Mutating an antibody Fv against an ArsR-type helix-turn-helix protein

The target is an HTH arsR-type domain-containing protein from Gemmatimonadota, possibly a single domain of it: MPNTHLVRAIEPAALARAADIIKLLGHAERLKIVEVLENNAATVTEIQDALDLPQAIVSQHLAKMRGCDIVAARRDGNHVYYRIVEPKVHHILNCIRHCDT

The starting binder is an antibody Fv: VH: DVQLQESGPSLVKPSQTLSLTCSVTGDSVSDDSWSWIRKFPGNRLEYMGFVSVRRGTKYNPSLKSRISITRDTSKNQYYLDLNSVTTEDTATYYCANDFLDYWGQGTLVTVSA VL: DIVLTQSPATLSVTPGNSVSLSCRASQSVNSRLHWYQQKSHESPRLLIKYASQLESGIPSRFSGSGSGTDFTLSINSVETEDFGMYFCQQDYDRIFTFGGGTKLEIK

Predicted starting complex, target first:
Amino acid sequence: MPNTHLVRAIEPAALARAADIIKLLGHAERLKIVEVLENNAATVTEIQDALDLPQAIVSQHLAKMRGCDIVAARRDGNHVYYRIVEPKVHHILNCIRHCDT
Amino acid sequence: DVQLQESGPSLVKPSQTLSLTCSVTGDSVSDDSWSWIRKFPGNRLEYMGFVSVRRGTKYNPSLKSRISITRDTSKNQYYLDLNSVTTEDTATYYCANDFLDYWGQGTLVTVSA
Amino acid sequence: DIVLTQSPATLSVTPGNSVSLSCRASQSVNSRLHWYQQKSHESPRLLIKYASQLESGIPSRFSGSGSGTDFTLSINSVETEDFGMYFCQQDYDRIFTFGGGTKLEIK
């Protein structure tokens, strides 16, 4: 088999997962939300206030990211807090901060 | 207010399976993720893993072949099974929520012949 | 694994004095570093979240600082109820790790 070692550097399941994450984070508003959540757990209202976005928009983005296992939610009394649970998000944000445009 | 309570045997013989239950009130085990942590003699803490509806189950690699964490949503409980225990598995076992801000009281399990 | 190294292992202090406890991570965890207190026969209690945010109900004499790999828990004017174990914990990775702990004891 010609040079198949170069083709299989990343495990297929890991590659599929990374593709899903990259596809979902290919949205500027979702990137801003994960930036807010990078070093905090936050409610929808806190994210709205930080980004000046409507509640419905923030809630829709969080639902998509929760469905892709990028964020998790925790209820604490009358509040629902979100946090990042996907380590690759941190690496993506670090890359963005250190890349020349 | 979330409350967690561990239950199970306090003494297990070597080579047996350690089985513990965490009973949760004030939240549903069908939501979010739920963790097990243990503290060895000498005060070292080890995160064992979690069970989740959305995120699947993840285990500490040091325990991967011996550990199972499962849940029963009808009882609002989740479980730890640790197979093939040795005296080195003697520890206080805690259940906790995903954010690790709510912990059970802990249960000491001694592994001894 | 992200290894968290706490120093010193034991810290003896006279009540009323201030102390600092160190936690060093083997790689950057950004600010995803949390501090717990555990007294004898009790469960761990969250003190500081996200390196520097005081948890509700924790006395203001506790504070945290740092980011990346170097983190500090400070206790201003230690009180007798503060003696016990202190652990740092990271949630940057999916499998959390804890530091080896610092025992705070009376001098």
């Amino acid at each position: 088999m010609p040079n198949t070692h170069l083709v299989r550097a990343i495990e297929p399941a890991a590659l599929a997962r990374a593709a899903d994450i990259i596809k979902l984070l290919g949205h500027a508003e979702r990137l801003k939300i994960v930036e807010v959540l990078e070093n905090n757990a936050a409610t929808v209202t806190e994210i709205q206030d930080a980004l000046d976005l409507p509640q419905a928009i923030v809630s829709q983005h969080l639902a998509k990211m929760r469905g892709c296992d990028i964020v998790a939610a925790r209820r604490d009394g009358n509040h629902v807090y979100y946090r990042i649970v996907e380590p690759k998000v941190h690496h993506i944000l670090n890359c963005i901060r250190h890349c020349d445009t | 207010d979330v409350q967690l309570q561990e239950s199970g045997p306090s003494l297990v013989k070597p080579s047996q399976t350690l089985s513990l239950t965490c009973s949760v009130t004030g939240d549903s085990v069908s939501d979010d993720s739920w963790s097990w942590i243990r503290k060895f003699p000498g005060n070292r803490l080890e995160y064992m893993g979690f069970v989740s509806v959305r995120r699947g189950t993840k285990y500490n690699p040091s325990l991967k072949s011996r550990i199972s964490i499962t849940r029963d949503t009808s009882k609002n409980q989740y479980y730890l099974d640790l197979n093939s225990v040795t005296t080195e598995d003697t520890a206080t076992y805690y259940c906790a929520n995903d954010f690790l801000d709510y912990w059970g009281q802990g249960t000491l399990v001694t592994v001894s012949a | 694994d992200i290894v968290l190294t706490q120093s010193p292992a034991t810290l003896s202090v006279t009540p009323g004095n201030s102390v600092s406890l160190s936690c060093r991570a083997s790689q950057s965890v950004n600010s995803r570093l949390h501090w717990y207190q555990q007294k004898s026969h009790e469960s761990p209690r969250l003190l500081i979240k996200y390196a520097s945010q005081l948890e509700s109900g924790i006395p203001s004499r506790f504070s945290g600082s740092g980011s990346g790999t170097d983190f500090t828990l400070s206790i201003n004017s230690v009180e007798t109820e503060d003696f016990g174990m202190y652990f740092c914990q990271q949630d940057y990775d999916r499998i959390f790790t804890f530091g080896g702990g610092t025992k705070l004891e009376i001098k």

Binder residues carry the label VH or VL, and all others belong to the target. Numbering is sequential along each chain. All structures and binding effects here are computed, not measured.

The site spans helices, strands and loops. On the strands, Arg74 forms a salt bridge with VH Asp101, and Arg83 with VH Asp98 and VL Asp91, while VH Phe99 lies against both arginines. CDR-L1 and CDR-L2 meet the stretch from Glu38 to Ala41. CDR-H2 reaches the helical Arg66 and the loop residue Asp69, and CDR-L3 covers Glu86, Pro87 and His90.

If the binder takes on VH D32R/F99W, its engagement with the target will likely be severely impaired. Originally, VH Asp32 in CDR-H1 grazes Ala72 to Arg74, and VH Phe99 in CDR-H3 rests on Arg74 and Arg83. This candidate yields no reliable bound structure, so we cannot read its new contacts. A positive charge beside Arg74 could be repulsive, but the two mutations cannot be separated.

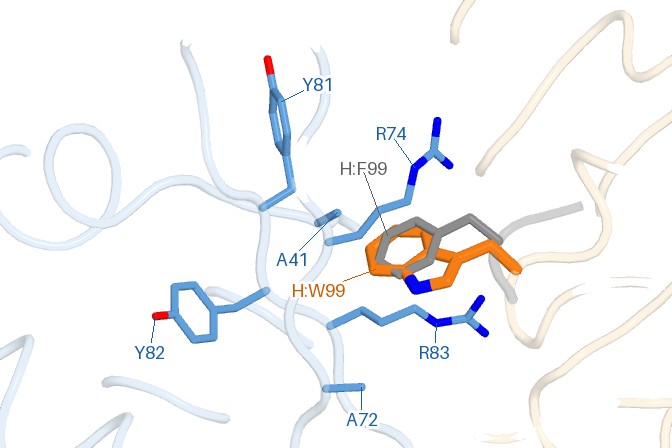
VH F99W near target Arg74, Tyr81 and Arg83, with the old side chain gray, the new one orange and target residues blue. Only one of the repeated predictions is pictured each time, with dashes for its possible hydrogen bonds; a bond that most other predictions lack is treated as absent in the text.

The VL R32N/F96H variant is predicted to engage the target less strongly than the starting design does. VL Arg32 in CDR-L1 hydrogen-bonds to the backbone of Glu38 and Ile84 and leans on His90, whereas the short, polar asparagine only brushes Glu38 and His90. VL residue 96 in CDR-L3 hardly reaches Arg83 in either form. We may infer that asparagine fills its site poorly, though it is not tested alone.

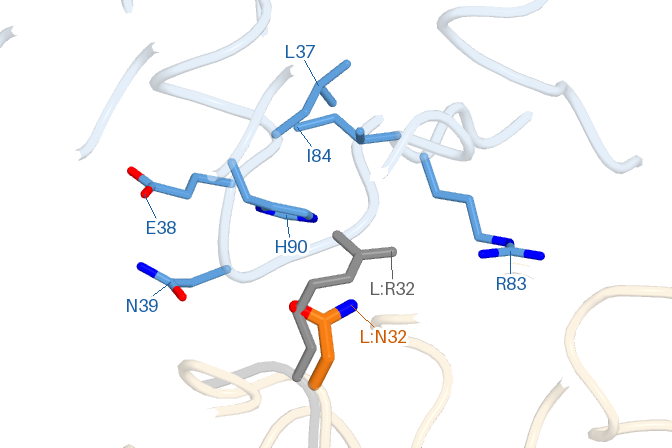
VL R32N with target Glu38, Ile84 and His90.

Swap in VH F99W with VL F96H, and the binder is expected to bind much like the starting design. The larger ring of VH Trp99 keeps Arg74 and Arg83 and extends to Ala41 and Tyr81. VL His96 has no lasting contact, and VL Arg32 loses its hold on Glu38 and His90, so gains and losses may cancel. Tryptophan evidently fits, which casts suspicion on VH D32R in the first candidate.

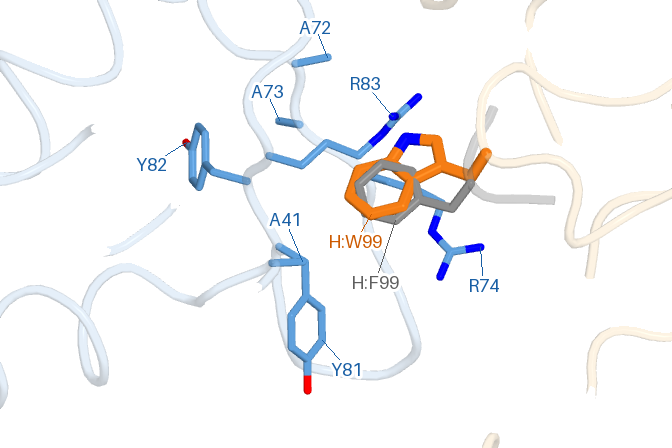
VH F99W with target Ala41, Arg74, Tyr81 and Arg83.

VH D32Y/R54H likely leaves complex formation about unaffected. VH Tyr32 turns a marginal contact into packing against Ala73 and Arg74. In CDR-H2, VH Arg54 lies against Arg66 despite their shared charge, while histidine hydrogen-bonds to that residue's backbone and touches Gly67. Both changes look helpful, but VL Arg94 loses its salt bridge to Glu86 and approaches Arg83, which may offset them.

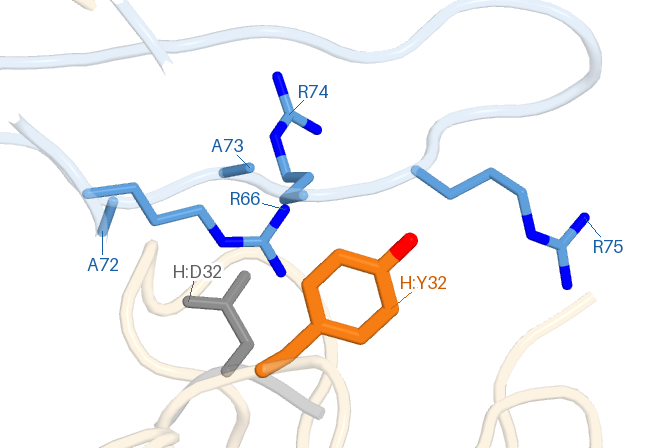
VH D32Y with target Ala72, Ala73 and Arg74.

With VH Y102F and VL Y50F, engagement will likely be preserved. Each mutation removes a hydroxyl and keeps a ring. VH Phe102 in CDR-H3 settles against Arg74, which the tyrosine only skims. VL Phe50 in CDR-L2 still covers Asn39 to Ala41 and adds Arg83. The extra packing may be balanced by the loss of the salt bridges from VH Asp98 to Arg83 and VL Arg94 to Glu86.

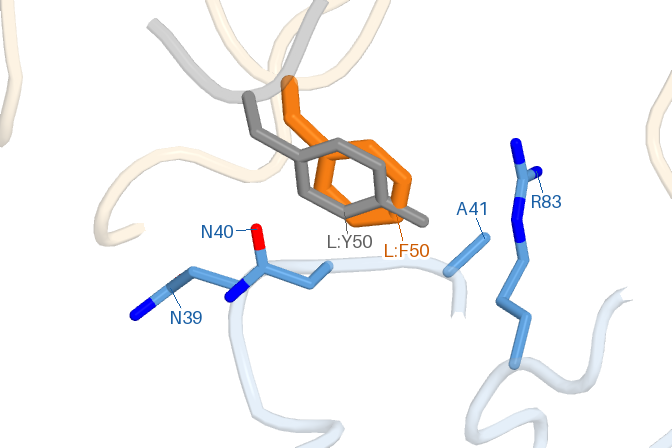
VL Y50F with target Asn39, Asn40, Ala41 and Arg83.

The VL N30Y/D93F variant is predicted to engage far less strongly than the best design so far, still the starting one. VL Asn30 in CDR-L1 hydrogen-bonds to Glu38, and VL Asp93 in CDR-L3 just reaches Pro87. With aromatic rings at both positions, no dependable complex emerges. Crowding or the loss of a polar contact could be responsible.

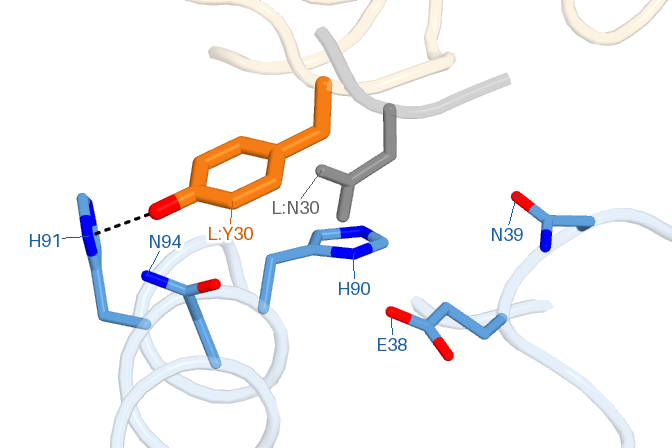
VL N30Y with target Glu38, His90 and Asn94.

Swap in VH F99W with VL D91S, and the expected result is a much weaker binder, with no trustworthy placement on the target. We have seen VH Trp99 accommodated, so attention falls on VL Asp91 in CDR-L3. Serine is neutral and cannot replace its salt bridge to Arg83, suggesting that this charge pair matters.

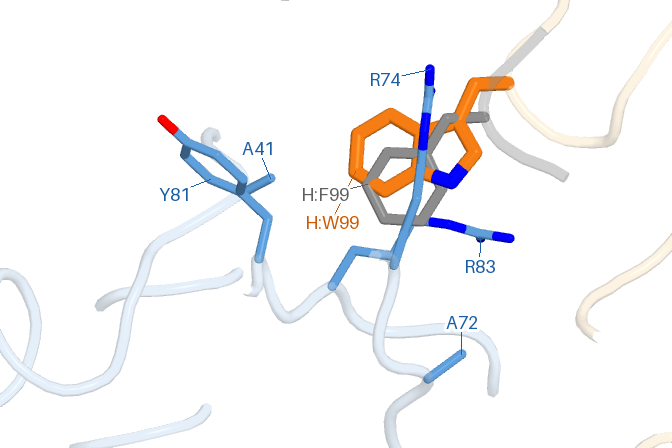
VH F99W with target Arg74, Tyr81 and Arg83.

VH F99W with VL S31K likely favors complex formation, and this candidate becomes the best design so far. VH Trp99 again adds Ala41 and Tyr81 to the two arginines, whose flat guanidinium groups suit a broad aromatic ring. VL Lys31 in CDR-L1 stays against Asn39 but lacks the backbone hydrogen bond seen with serine, and VL Arg32 loses its bond to Glu38. The wider packing is a plausible benefit, but tryptophan has brought no gain with other partners, so the credit belongs to the pair. Both mutations are carried forward.

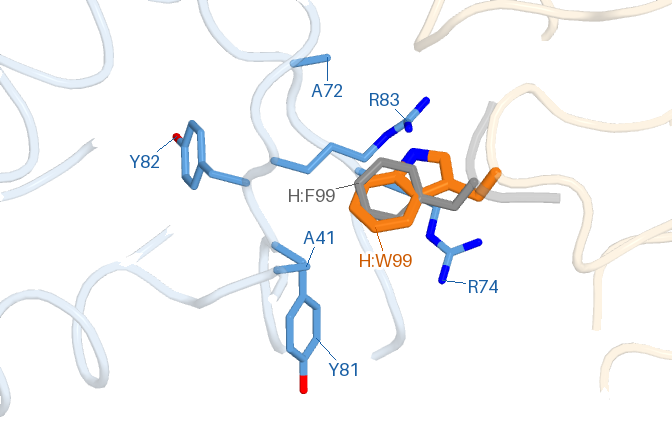
VH F99W with target Ala41, Arg74, Tyr81 and Arg83.

If this new design takes on VL D91P/Y92L, engagement will likely be badly impaired. No credible complex is obtained. Proline removes the acid that pairs with Arg83 and constrains the CDR-L3 backbone, while leucine replaces the ring lying on His90 and His91. Either could hurt, though the result echoes the earlier loss of charge at VL 91.

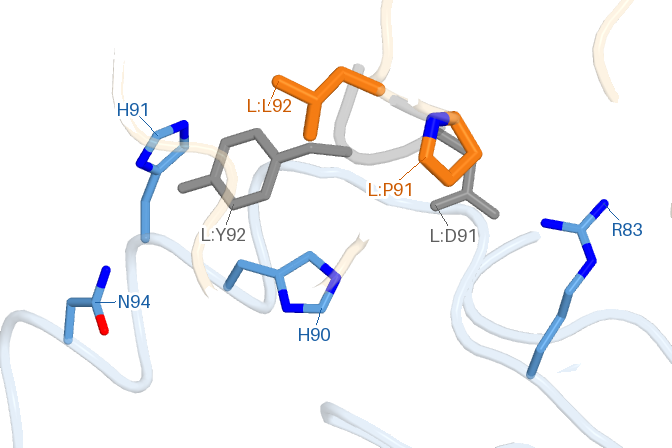
VL D91P/Y92L with target Arg83, His90 and His91.

The variant combining VH D101Y and VL R32W is predicted to engage far less strongly than the best design so far. VH Asp101 in CDR-H3 supplies the salt bridge to Arg74, and VL Arg32 hydrogen-bonds to His90 and the Ile84 backbone. The mutant has no well-defined bound position. Losing the acid and adding two bulky rings are both possible causes.

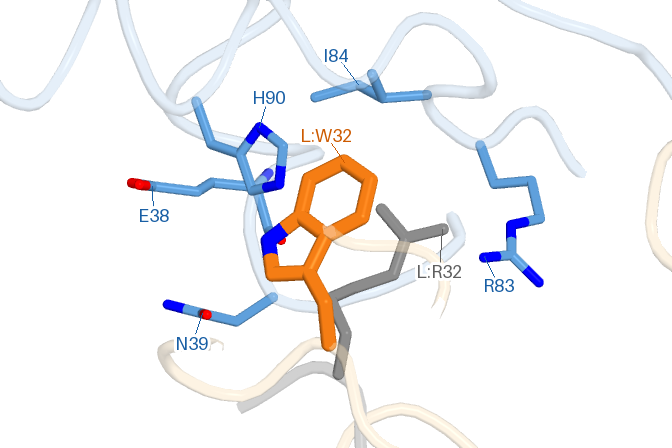
VL R32W with target Asn39, Arg83, Ile84 and His90.

Swap in VH R54Q with VL Y50T, and the binder is expected to end up much weaker, again without a reliable complex. VH Arg54 rests on Arg66, and VL Tyr50 on Asn39 and Asn40. Earlier candidates tolerate histidine at VH 54 and phenylalanine at VL 50. One reading is that threonine is too small to do the work of a ring, although glutamine may also contribute.

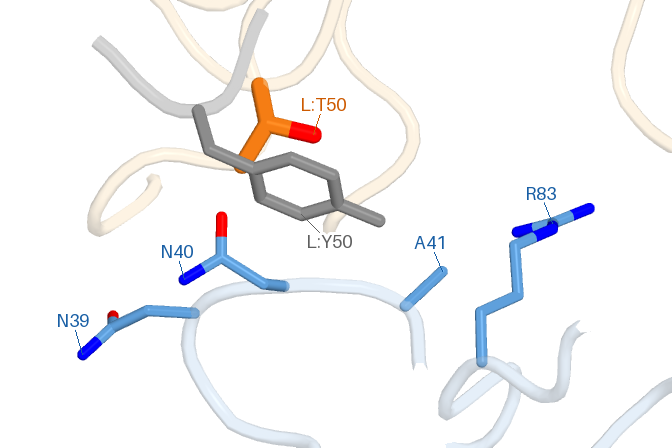
VL Y50T with target Asn39, Asn40 and Ala41.

VH R54E with VL R32L likely favors complex formation, and both mutations are kept. VH Glu54 still lies against Arg66, but a like-charge pairing becomes a salt bridge. VL Leu32 gives up the arginine's hydrogen bonds, packs against Asn39 and removes a positive charge near Arg83. Around them, VH Arg55 and VL Arg94 gain salt bridges to Asp69, and VL Asn30 switches from Glu38 to His90. Better charge matching is a reasonable explanation. Leucine may also offer a fit that asparagine and tryptophan lack, though none is tested alone.

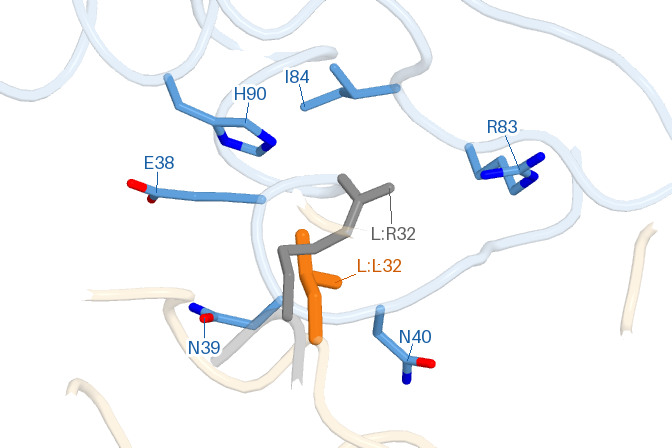
VL R32L with target Asn39, Arg83 and His90.

If the binder now takes on VH E54H and VL Q53T, engagement will likely be impaired. VH His54 makes only slight contact with Arg66 and Asp69, and the salt bridge to Arg66 disappears, as do those to Asp69. In CDR-L2, the shorter VL Thr53 loses glutamine's hydrogen bond to Asn40. Histidine seems an adequate substitute for arginine at VH 54 but a poorer one for glutamate, as charge pairing would suggest.

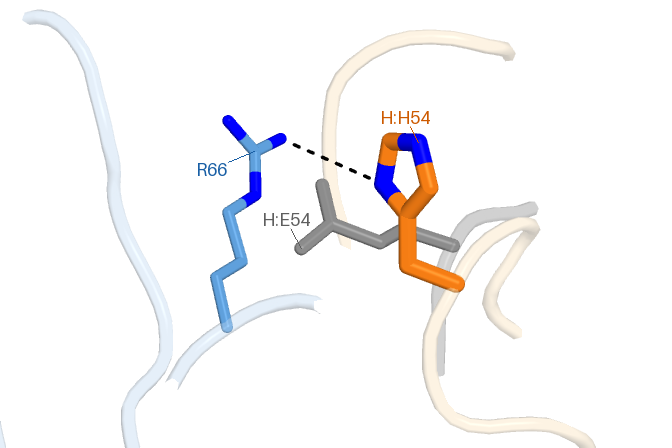
VH E54H with target Arg66.

The VH N97G/Y102Q variant is predicted to engage less strongly than the best design so far. Both original CDR-H3 residues only graze Arg74. Glutamine does the same and glycine makes no steady contact, so direct contacts explain little. However, VL Asp91 loses its salt bridge to Arg83, perhaps because a more flexible CDR-H3 supports the neighboring loop less well.

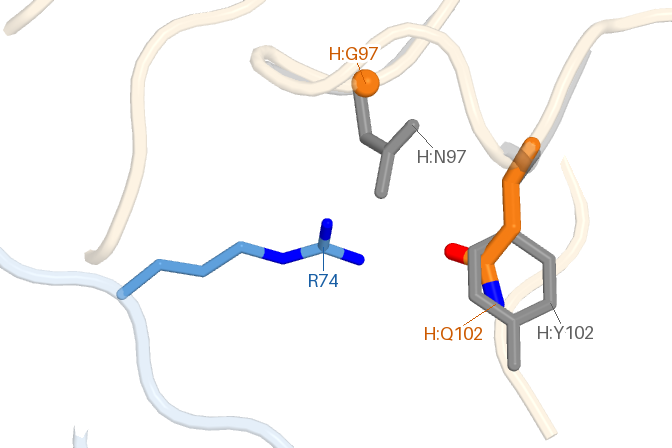
VH N97G/Y102Q with target Arg74.

Swap in VL K31N/D91Y, and the prediction is a far weaker binder with no convincing bound structure. In the best design so far, VL Lys31 rests on Asn39 and shares a backbone hydrogen bond with it, and VL Asp91 pairs with Arg83. Asparagine's effect is unknown, but tyrosine joins serine and proline as neutral residues at VL 91 that accompany a steep predicted loss.

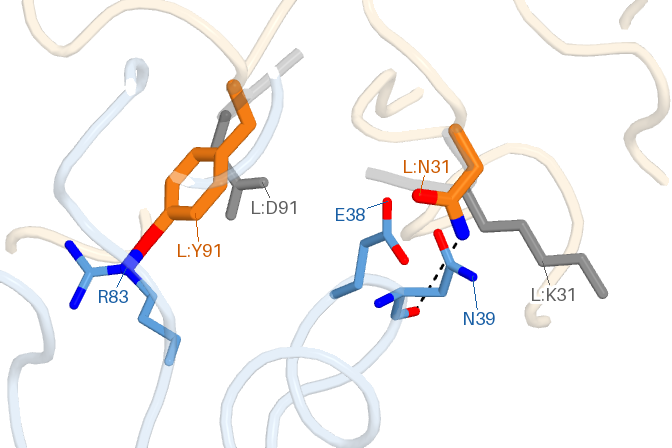
VL K31N/D91Y with target Glu38, Asn39 and Arg83.

VL D91E/F96H likely favors complex formation, and both mutations are kept. VL Glu91 retains the salt bridge to Arg83 with a side chain one carbon longer. VL His96 loses phenylalanine's faint contact with that arginine, and VL Gln53 loses its hydrogen bond to Asn40. These contacts do not explain the gain. Glutamate may reach Arg83 more comfortably, but that is an inference.

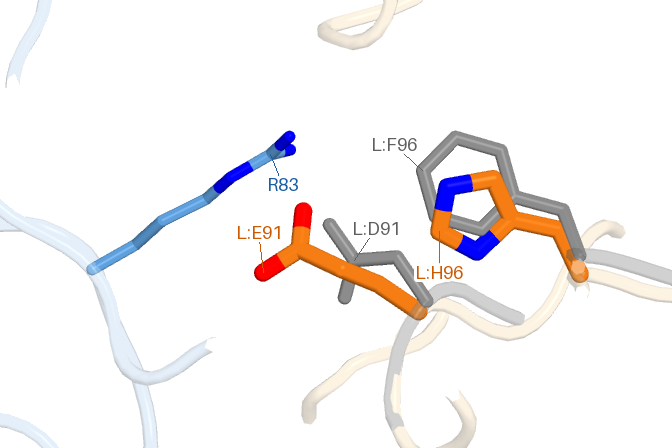
VL D91E/F96H with target Arg83.

This last candidate is the best overall, with a confidently modelled interface and much stronger predicted binding than the start. It carries VH R54E/F99W and VL S31K/R32L/D91E/F96H.

Its sequence is: VH: DVQLQESGPSLVKPSQTLSLTCSVTGDSVSDDSWSWIRKFPGNRLEYMGFVSVERGTKYNPSLKSRISITRDTSKNQYYLDLNSVTTEDTATYYCANDWLDYWGQGTLVTVSA VL: DIVLTQSPATLSVTPGNSVSLSCRASQSVNKLLHWYQQKSHESPRLLIKYASQLESGIPSRFSGSGSGTDFTLSINSVETEDFGMYFCQQEYDRIHTFGGGTKLEIK

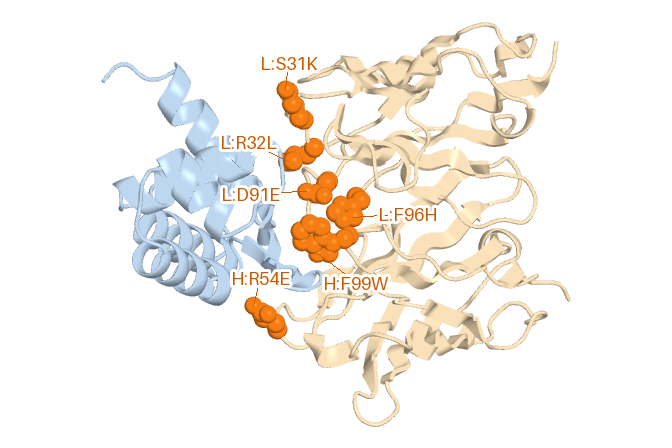
The final complex, with the target pale blue, the binder pale orange and side chains that differ from the start as orange spheres.

For this target, the predictions favor acids facing its exposed arginines. The clearest case is VL 91, where aspartate or glutamate pairs with Arg83, supported by VH Asp98. VH Asp101 serves Arg74, and VH Glu54 serves Arg66. Where the target is acidic, the charges reverse: VH Arg55 meets Asp69, and VL Arg94 meets Asp69 and Glu86.

Between these charges, the predictions favor a broad aromatic at VH 99 to span Ala41, Arg74, Tyr81 and Arg83, a ring at VL 50 over Asn40 and Ala41, and tyrosine at VL 92 against His90. In CDR-L1, the favored combination is a small polar residue at VL 30 to bond with His90, lysine at VL 31 beside Asn39, and a medium-sized hydrophobic residue at VL 32.

They argue against removing the acid at VL 91 or VH 101, placing arginine at VH 32, putting bulky rings at VL 30, 32 or 93, shrinking VL 50, and introducing glycine at VH 97. Because every candidate changes two residues, these preferences are inferred from combinations, and the need for an acid opposite Arg83 is the best supported.